Side-chain substitutions in a nanobody against a Rhizobium Rap1a immunity protein

The site on this Rap1a immunity protein domain-containing protein posed a mixed chemical problem: a binder had to cover nonpolar helical surface while accommodating the acidic groups beside it. These structures and binding effects all came from calculation, not experiment.

Target: MFSKFIGNLIAVTLCAAPMMAQDLKSRSTYDDTPIVCAAYFRMLVRAYEDDGDQLGAKQYMERFNRSYTQGQANITSVGGTEEEAHKVTQRFIDIISEMAEKRQEPALKSLVAMCNRQFP

Starting nanobody: QVQLQESGGGLVQAGGSLRLSCAASGSSISIYRMGWYRQAPGKQRELVAVIGNVRIKYADSVKGRFTISRDNAKNTVYLQMDSLRPEDTAVYYCNAELFAFGSLQYWGQGTQVTVSS

Numbering runs sequentially along each chain and follows no antibody scheme. Initially, binder CDR3 lay against the target's helices, reaching Y40, M43, L44, Y48, I96, A100 and E105, while CDR2 hydrogen-bonded to target D50, D51 and D53. All substitutions were in the binder, and each step was compared with the parent, the best design up to that point.

1. Q105S in CDR3 left predicted binding about the same. Glutamine had only grazed target R103, whereas the serine formed a backbone hydrogen bond to it, and CDR2 added contact with target D51. These gains brought no clear advantage, and the parent was retained.

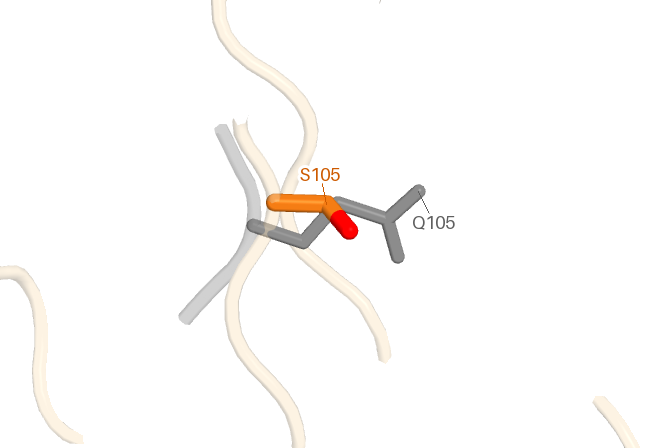
Q105S, with no target residue near enough to draw; close-ups show the old side chain in gray, the new in orange and target residues in blue. Dashes in these pictures mark polar contacts in a single prediction; a bond that most other predictions lack is treated as absent in the text.

2. With Y106I in CDR3, the modelled interaction got weaker. Tyrosine had rested against target E105, and the variant could not be placed reliably. A flat ring probably covered the glutamate side chain better than a short, branched one could. Y106 stayed.

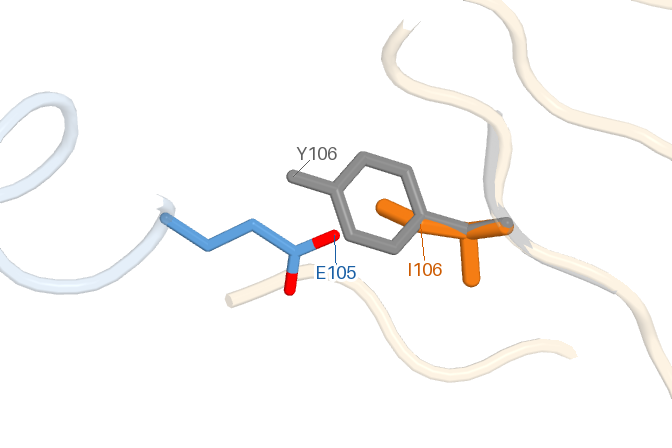
Y106I beside target E105, with the variant laid onto the parent's pose.

3. V54A in CDR2 was expected to be a weaker binder. Valine had packed against target loop residues G52 and D53 while its backbone hydrogen-bonded to D51. The variant's placement was uncertain. Alanine could make the same backbone bond, so the missing methyl groups were the likelier cause, and valine was kept.

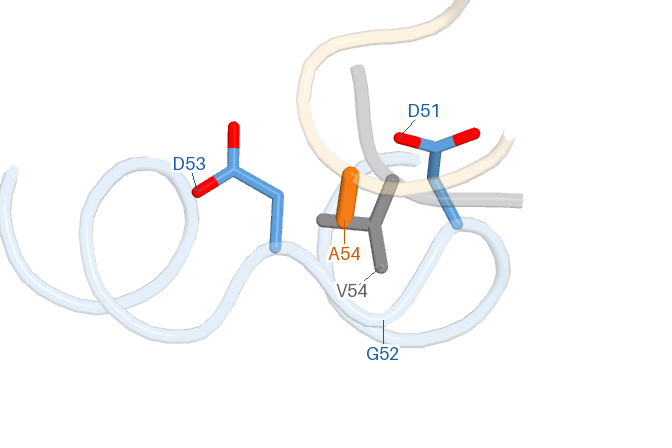
V54A beside target D51, G52 and D53.

4. Predicted binding was weaker for F99K in CDR3. The phenyl ring had lain against target Y48 and D51, and no dependable pose emerged with lysine. A positive charge might seem suited to D51, but it apparently could not replace a rigid aromatic surface. The substitution was dropped.

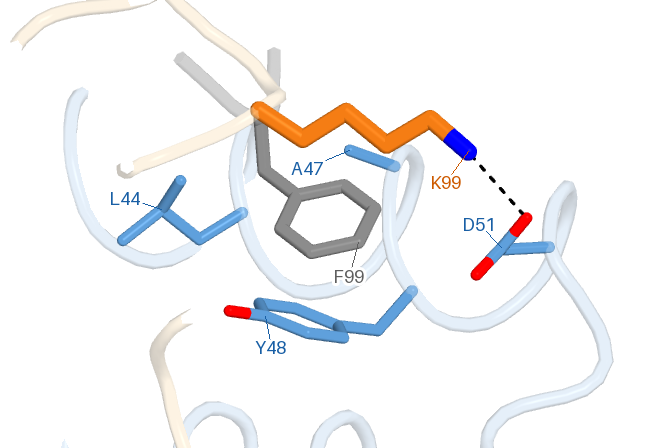
F99K with target L44, A47, Y48 and D51.

5. I31S in CDR1 made the modelled interaction stronger. Isoleucine had only brushed target Y48 and Y60, and serine made no lasting contact. Elsewhere, binder R55 gained backbone hydrogen bonding with target D51, and binder S103 packed against E101 but lost its bond to the target A100 backbone. Removing poorly used bulk may have let the loops settle. This variant became the parent.

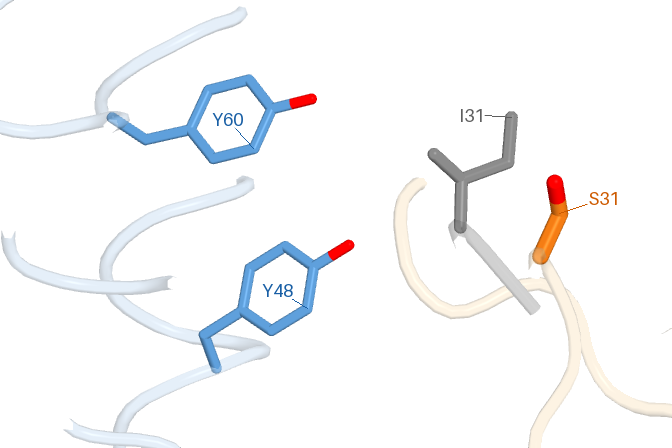
I31S near target Y48 and Y60.

6. Predicted binding was much stronger with A100P in CDR3. Alanine had touched target L44, and proline reached M43 as well. Its compact nonpolar ring plausibly fitted this helix while stiffening the loop. The pose also shifted: binder S27, S31 and Y32 engaged target K109, V112 and E105, respectively, while binder N53 and V54 lost hydrogen bonds to the D51–D53 stretch. P100 was carried forward.

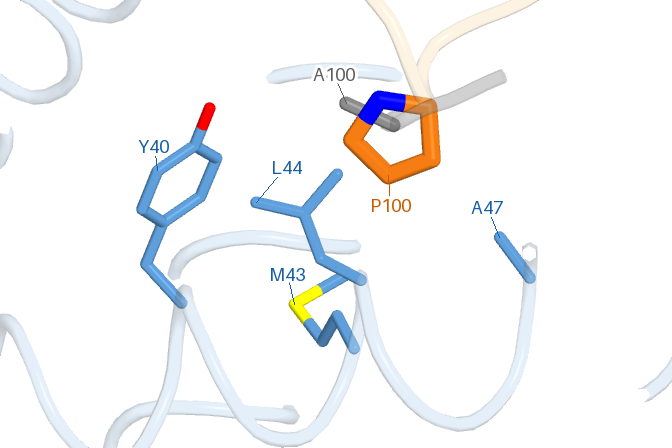
A100P with target Y40, M43, L44 and A47.

7. K57E in CDR2 was expected to be a much weaker binder. Lysine had sat at the fringe of target D51 and D53, and glutamate put a like charge near D53. Binder V54 and R55 also lost packing against target R63 and Y48, respectively. Repulsion was the likely cause, and K57 remained.

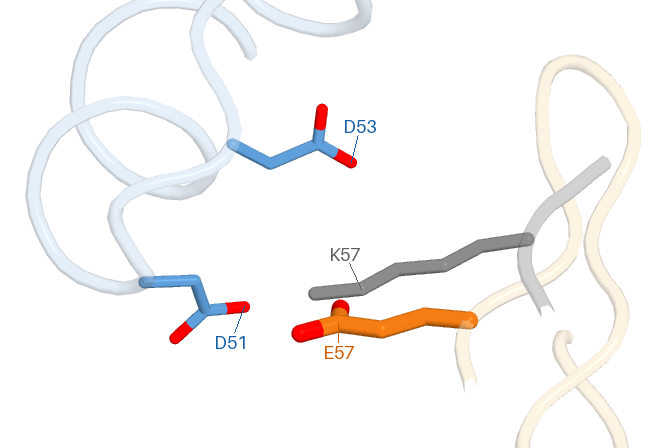
K57E near target D51 and D53.

8. The modelled interaction got weaker with G102Y in CDR3. Neither residue held a steady contact with the target. Binder R33 gained a salt bridge to target D51, among other additions, but binder S31, N53 and V54 lost packing against target V112, N116 and Q59. The effect seemed indirect, and the parent stood.

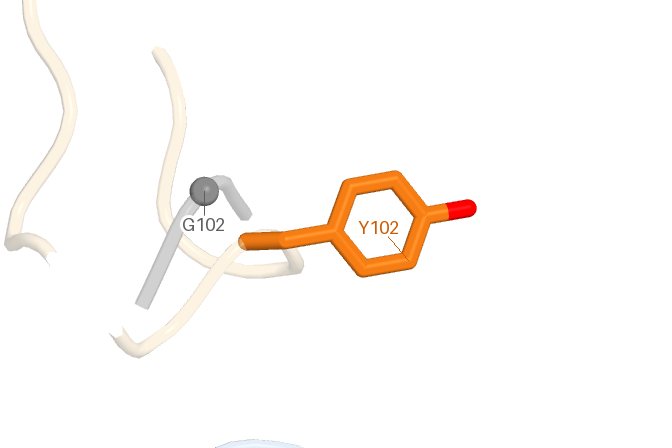
G102Y, with no target residue near enough to draw.

9. P100L made predicted binding much weaker. Proline had nestled against target M43 and L44, and the leucine variant had no well-defined pose. Since alanine had also been accommodated here, leucine may have been too large as well as lacking proline's backbone restraint. Proline was kept.

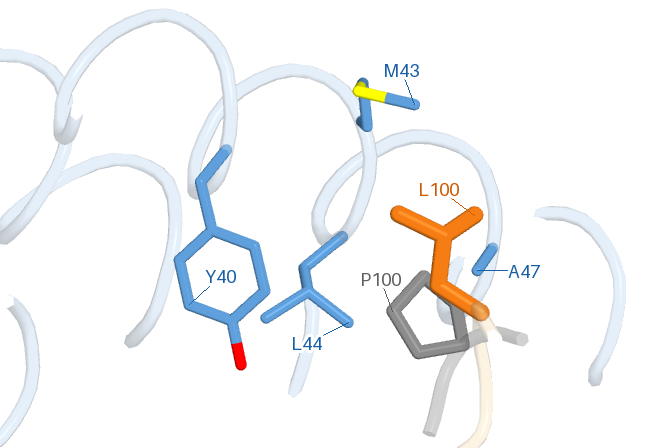
P100L with target Y40, M43, L44 and A47.

10. For L104P in CDR3, the modelled interaction got much weaker. Leucine had packed against target R103 and E105, presumably along their aliphatic stems, and the variant could not be positioned with confidence. Proline shortened the side chain and removed a backbone NH, either of which could have mattered. It was not adopted.

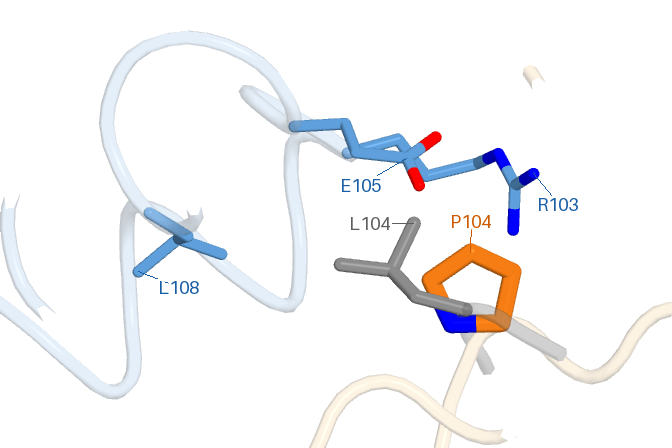
L104P near target R103, E105 and L108, with the variant laid onto the parent's pose.

11. L104A was expected to be a far weaker binder. Alanine still touched target E105 but no longer packed against R103, and binder S103 lost its backbone hydrogen bond to that arginine. Binder S31 and F101 gained contacts while L98 lost its packing on target V112. The result suggested that leucine's reach mattered, and L104 stayed.

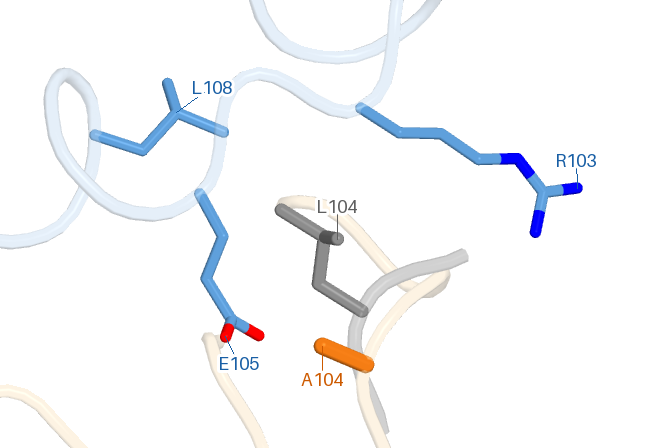
L104A near target R103, E105 and L108.

12. Combining K57E+G102Y+Q105S gave much weaker predicted binding. In the parent, K57 had lain just at the edge of target D51 and D53, and the other positions had no stable contacts. The variant's pose was unreliable. The outcome was consistent with steps 7 and 8 but could not be apportioned, and the set was discarded.

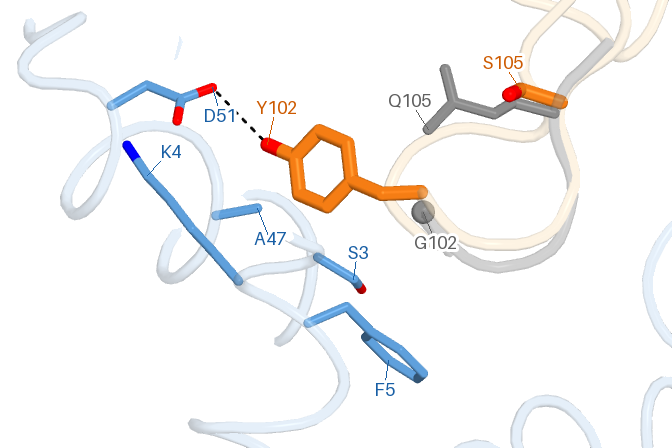
G102Y+Q105S with target S3, K4, F5, A47 and D51.

13. S28D+E97R+L98P, spanning CDR1 and CDR3, was expected to be a stronger binder. None of the new residues touched the target steadily, although L98 had packed against target L108, K109 and V112, and S28 had grazed K109. The pose shifted, giving up the CDR1 contacts of step 6 and restoring binder N53's hydrogen bonds to target D51 and D53. That exchange may explain the gain, but no substitution could be credited alone. All three entered the parent.

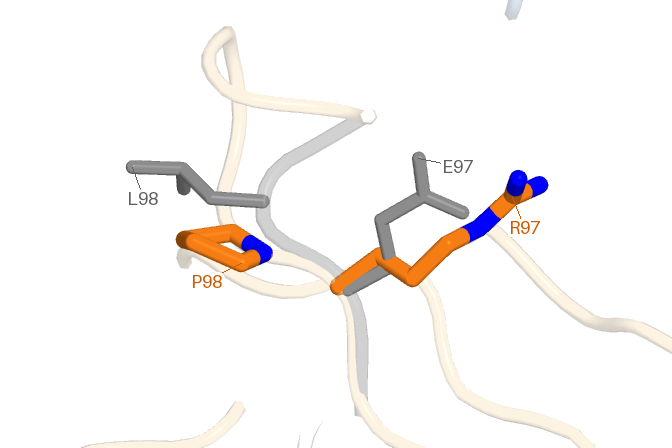
L98P+E97R, with the old binder laid onto the new pose and no target residue near enough to draw.

14. Q105S, tested on this parent, left the modelled interaction essentially unchanged. As in step 1, a marginal contact with target R103 became a backbone hydrogen bond. The side chain here appeared to matter little, and glutamine was retained.

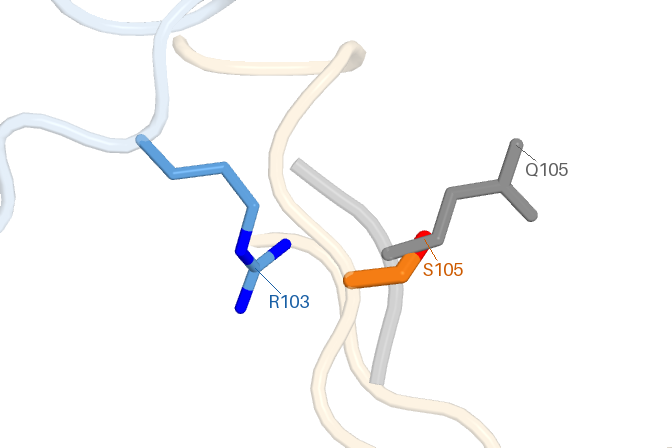
Q105S beside target R103.

15. Predicted binding was far weaker for F99R+P100K+L104I. In the parent, F99 had covered target A47, Y48 and D51, P100 had covered Y40, M43 and L44, and L104 had met R103 and E105. No trustworthy pose remained. Placing charges on a largely nonpolar patch was a plausible cause, though the individual effects were not separated. None was kept.

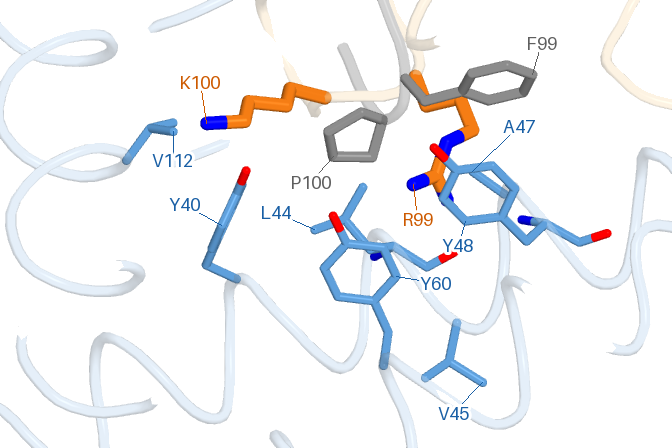
F99R+P100K laid onto the parent's pose, with target Y40, L44, V45, A47, Y48, Y60 and V112.

16. R33Y in CDR1 made the modelled interaction weaker. Arginine had scarcely reached target A47, whereas tyrosine packed against D51, as did binder V54. The added contacts did not explain the result, but losing a positive charge near target D50 and D51 may have outweighed them. R33 remained.

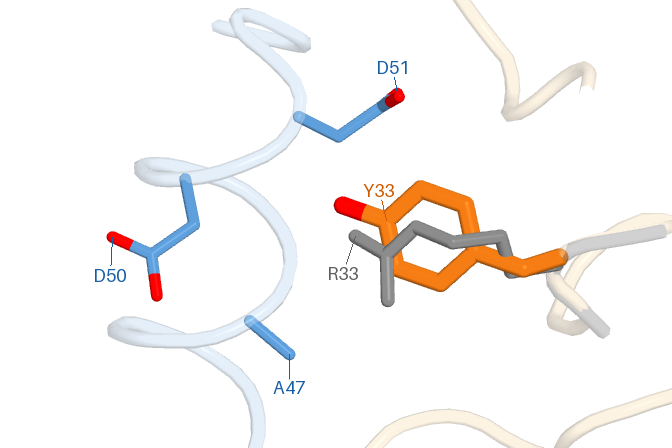
R33Y near target A47, D50 and D51.

17. V54G was expected to be a much weaker binder. Valine had again been packed against target G52 and D53, with its backbone bonded to D51, and the glycine variant found no reliable placement. Together with step 3, this suggested that the branched side chain supplied packing or steadied the loop. Valine was preserved.

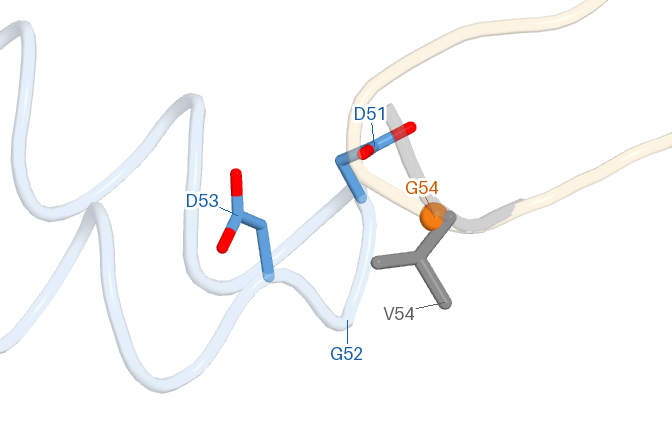
V54G beside target D51, G52 and D53, with the variant laid onto the parent's pose.

18. With L104F, predicted binding was weaker. The ring kept leucine's contacts with target R103 and E105 and extended to A100 and L108, while binder S103 gained a hydrogen bond to the target A100 backbone. More contact did not help. Given the proline and alanine results, the position appeared to prefer leucine's particular size and shape, and the parent was unchanged.

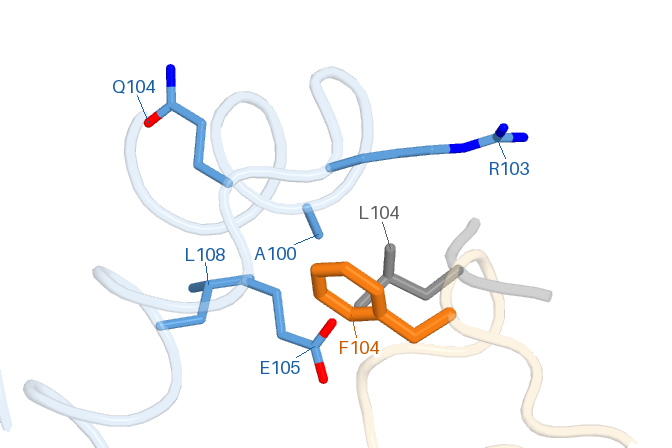
L104F with target A100, R103, Q104, E105 and L108.

19. The modelled interaction got stronger with G102L. Like glycine, leucine made no persistent contact with the target, so the contacts did not account for the gain. An effect on CDR3 conformation was possible, but bulk alone was no explanation, because tyrosine had fared worse than glycine on an earlier parent. L102 was adopted.

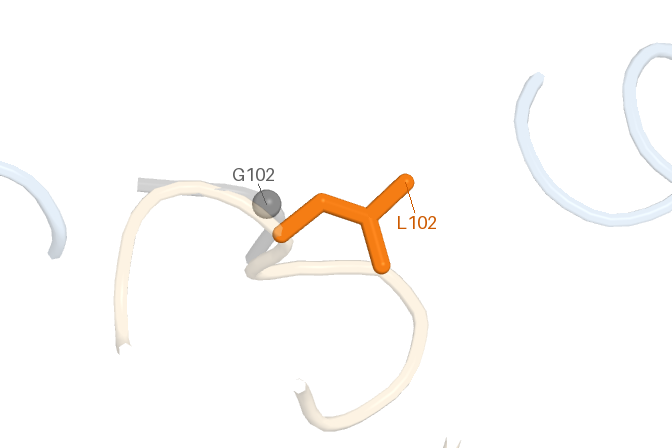
G102L, with no target residue near enough to draw.

The design from step 19 was the best overall. It carried S28D+I31S+E97R+L98P+A100P+G102L, had a confidently modelled interface, and was expected to be a much stronger binder than the starting nanobody.

Final nanobody: QVQLQESGGGLVQAGGSLRLSCAASGSDISSYRMGWYRQAPGKQRELVAVIGNVRIKYADSVKGRFTISRDNAKNTVYLQMDSLRPEDTAVYYCNARPFPFLSLQYWGQGTQVTVSS

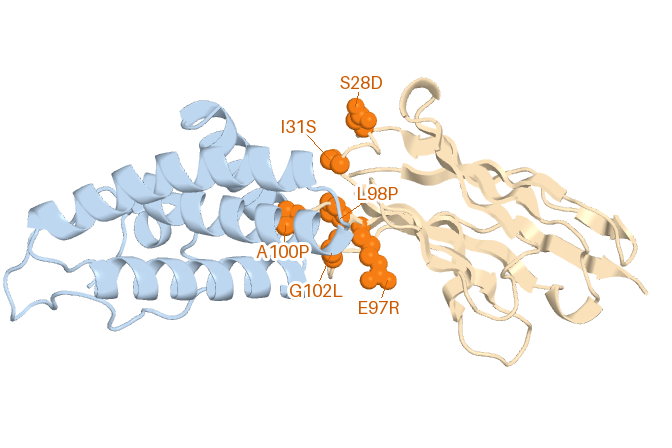
The final complex, with the target in pale blue, the binder in pale orange and side chains that differ from the start as orange spheres.

The predictions favored a nonpolar CDR3 core: aromatic F99 against target A47, Y48 and D51, and compact P100 against Y40, M43 and L44. Binder F101, never varied, spanned target Y40, M43, I96, A100, L108 and V112. Leucine at binder position 104 suited target R103 and E105, and tyrosine at 106 packed against and hydrogen-bonded to E105. At the target's acidic D50–D53 stretch, the models favored hydrogen bonds from binder N53, V54 and R55, a branched side chain at 54, and retention of the nearby positive R33 and K57. Away from direct contact, they preferred serine at 31 and leucine at 102. They disfavored negative charge at 57, positive charge in the CDR3 core, leucine at 100, trimming V54, and making L104 either smaller or aromatic.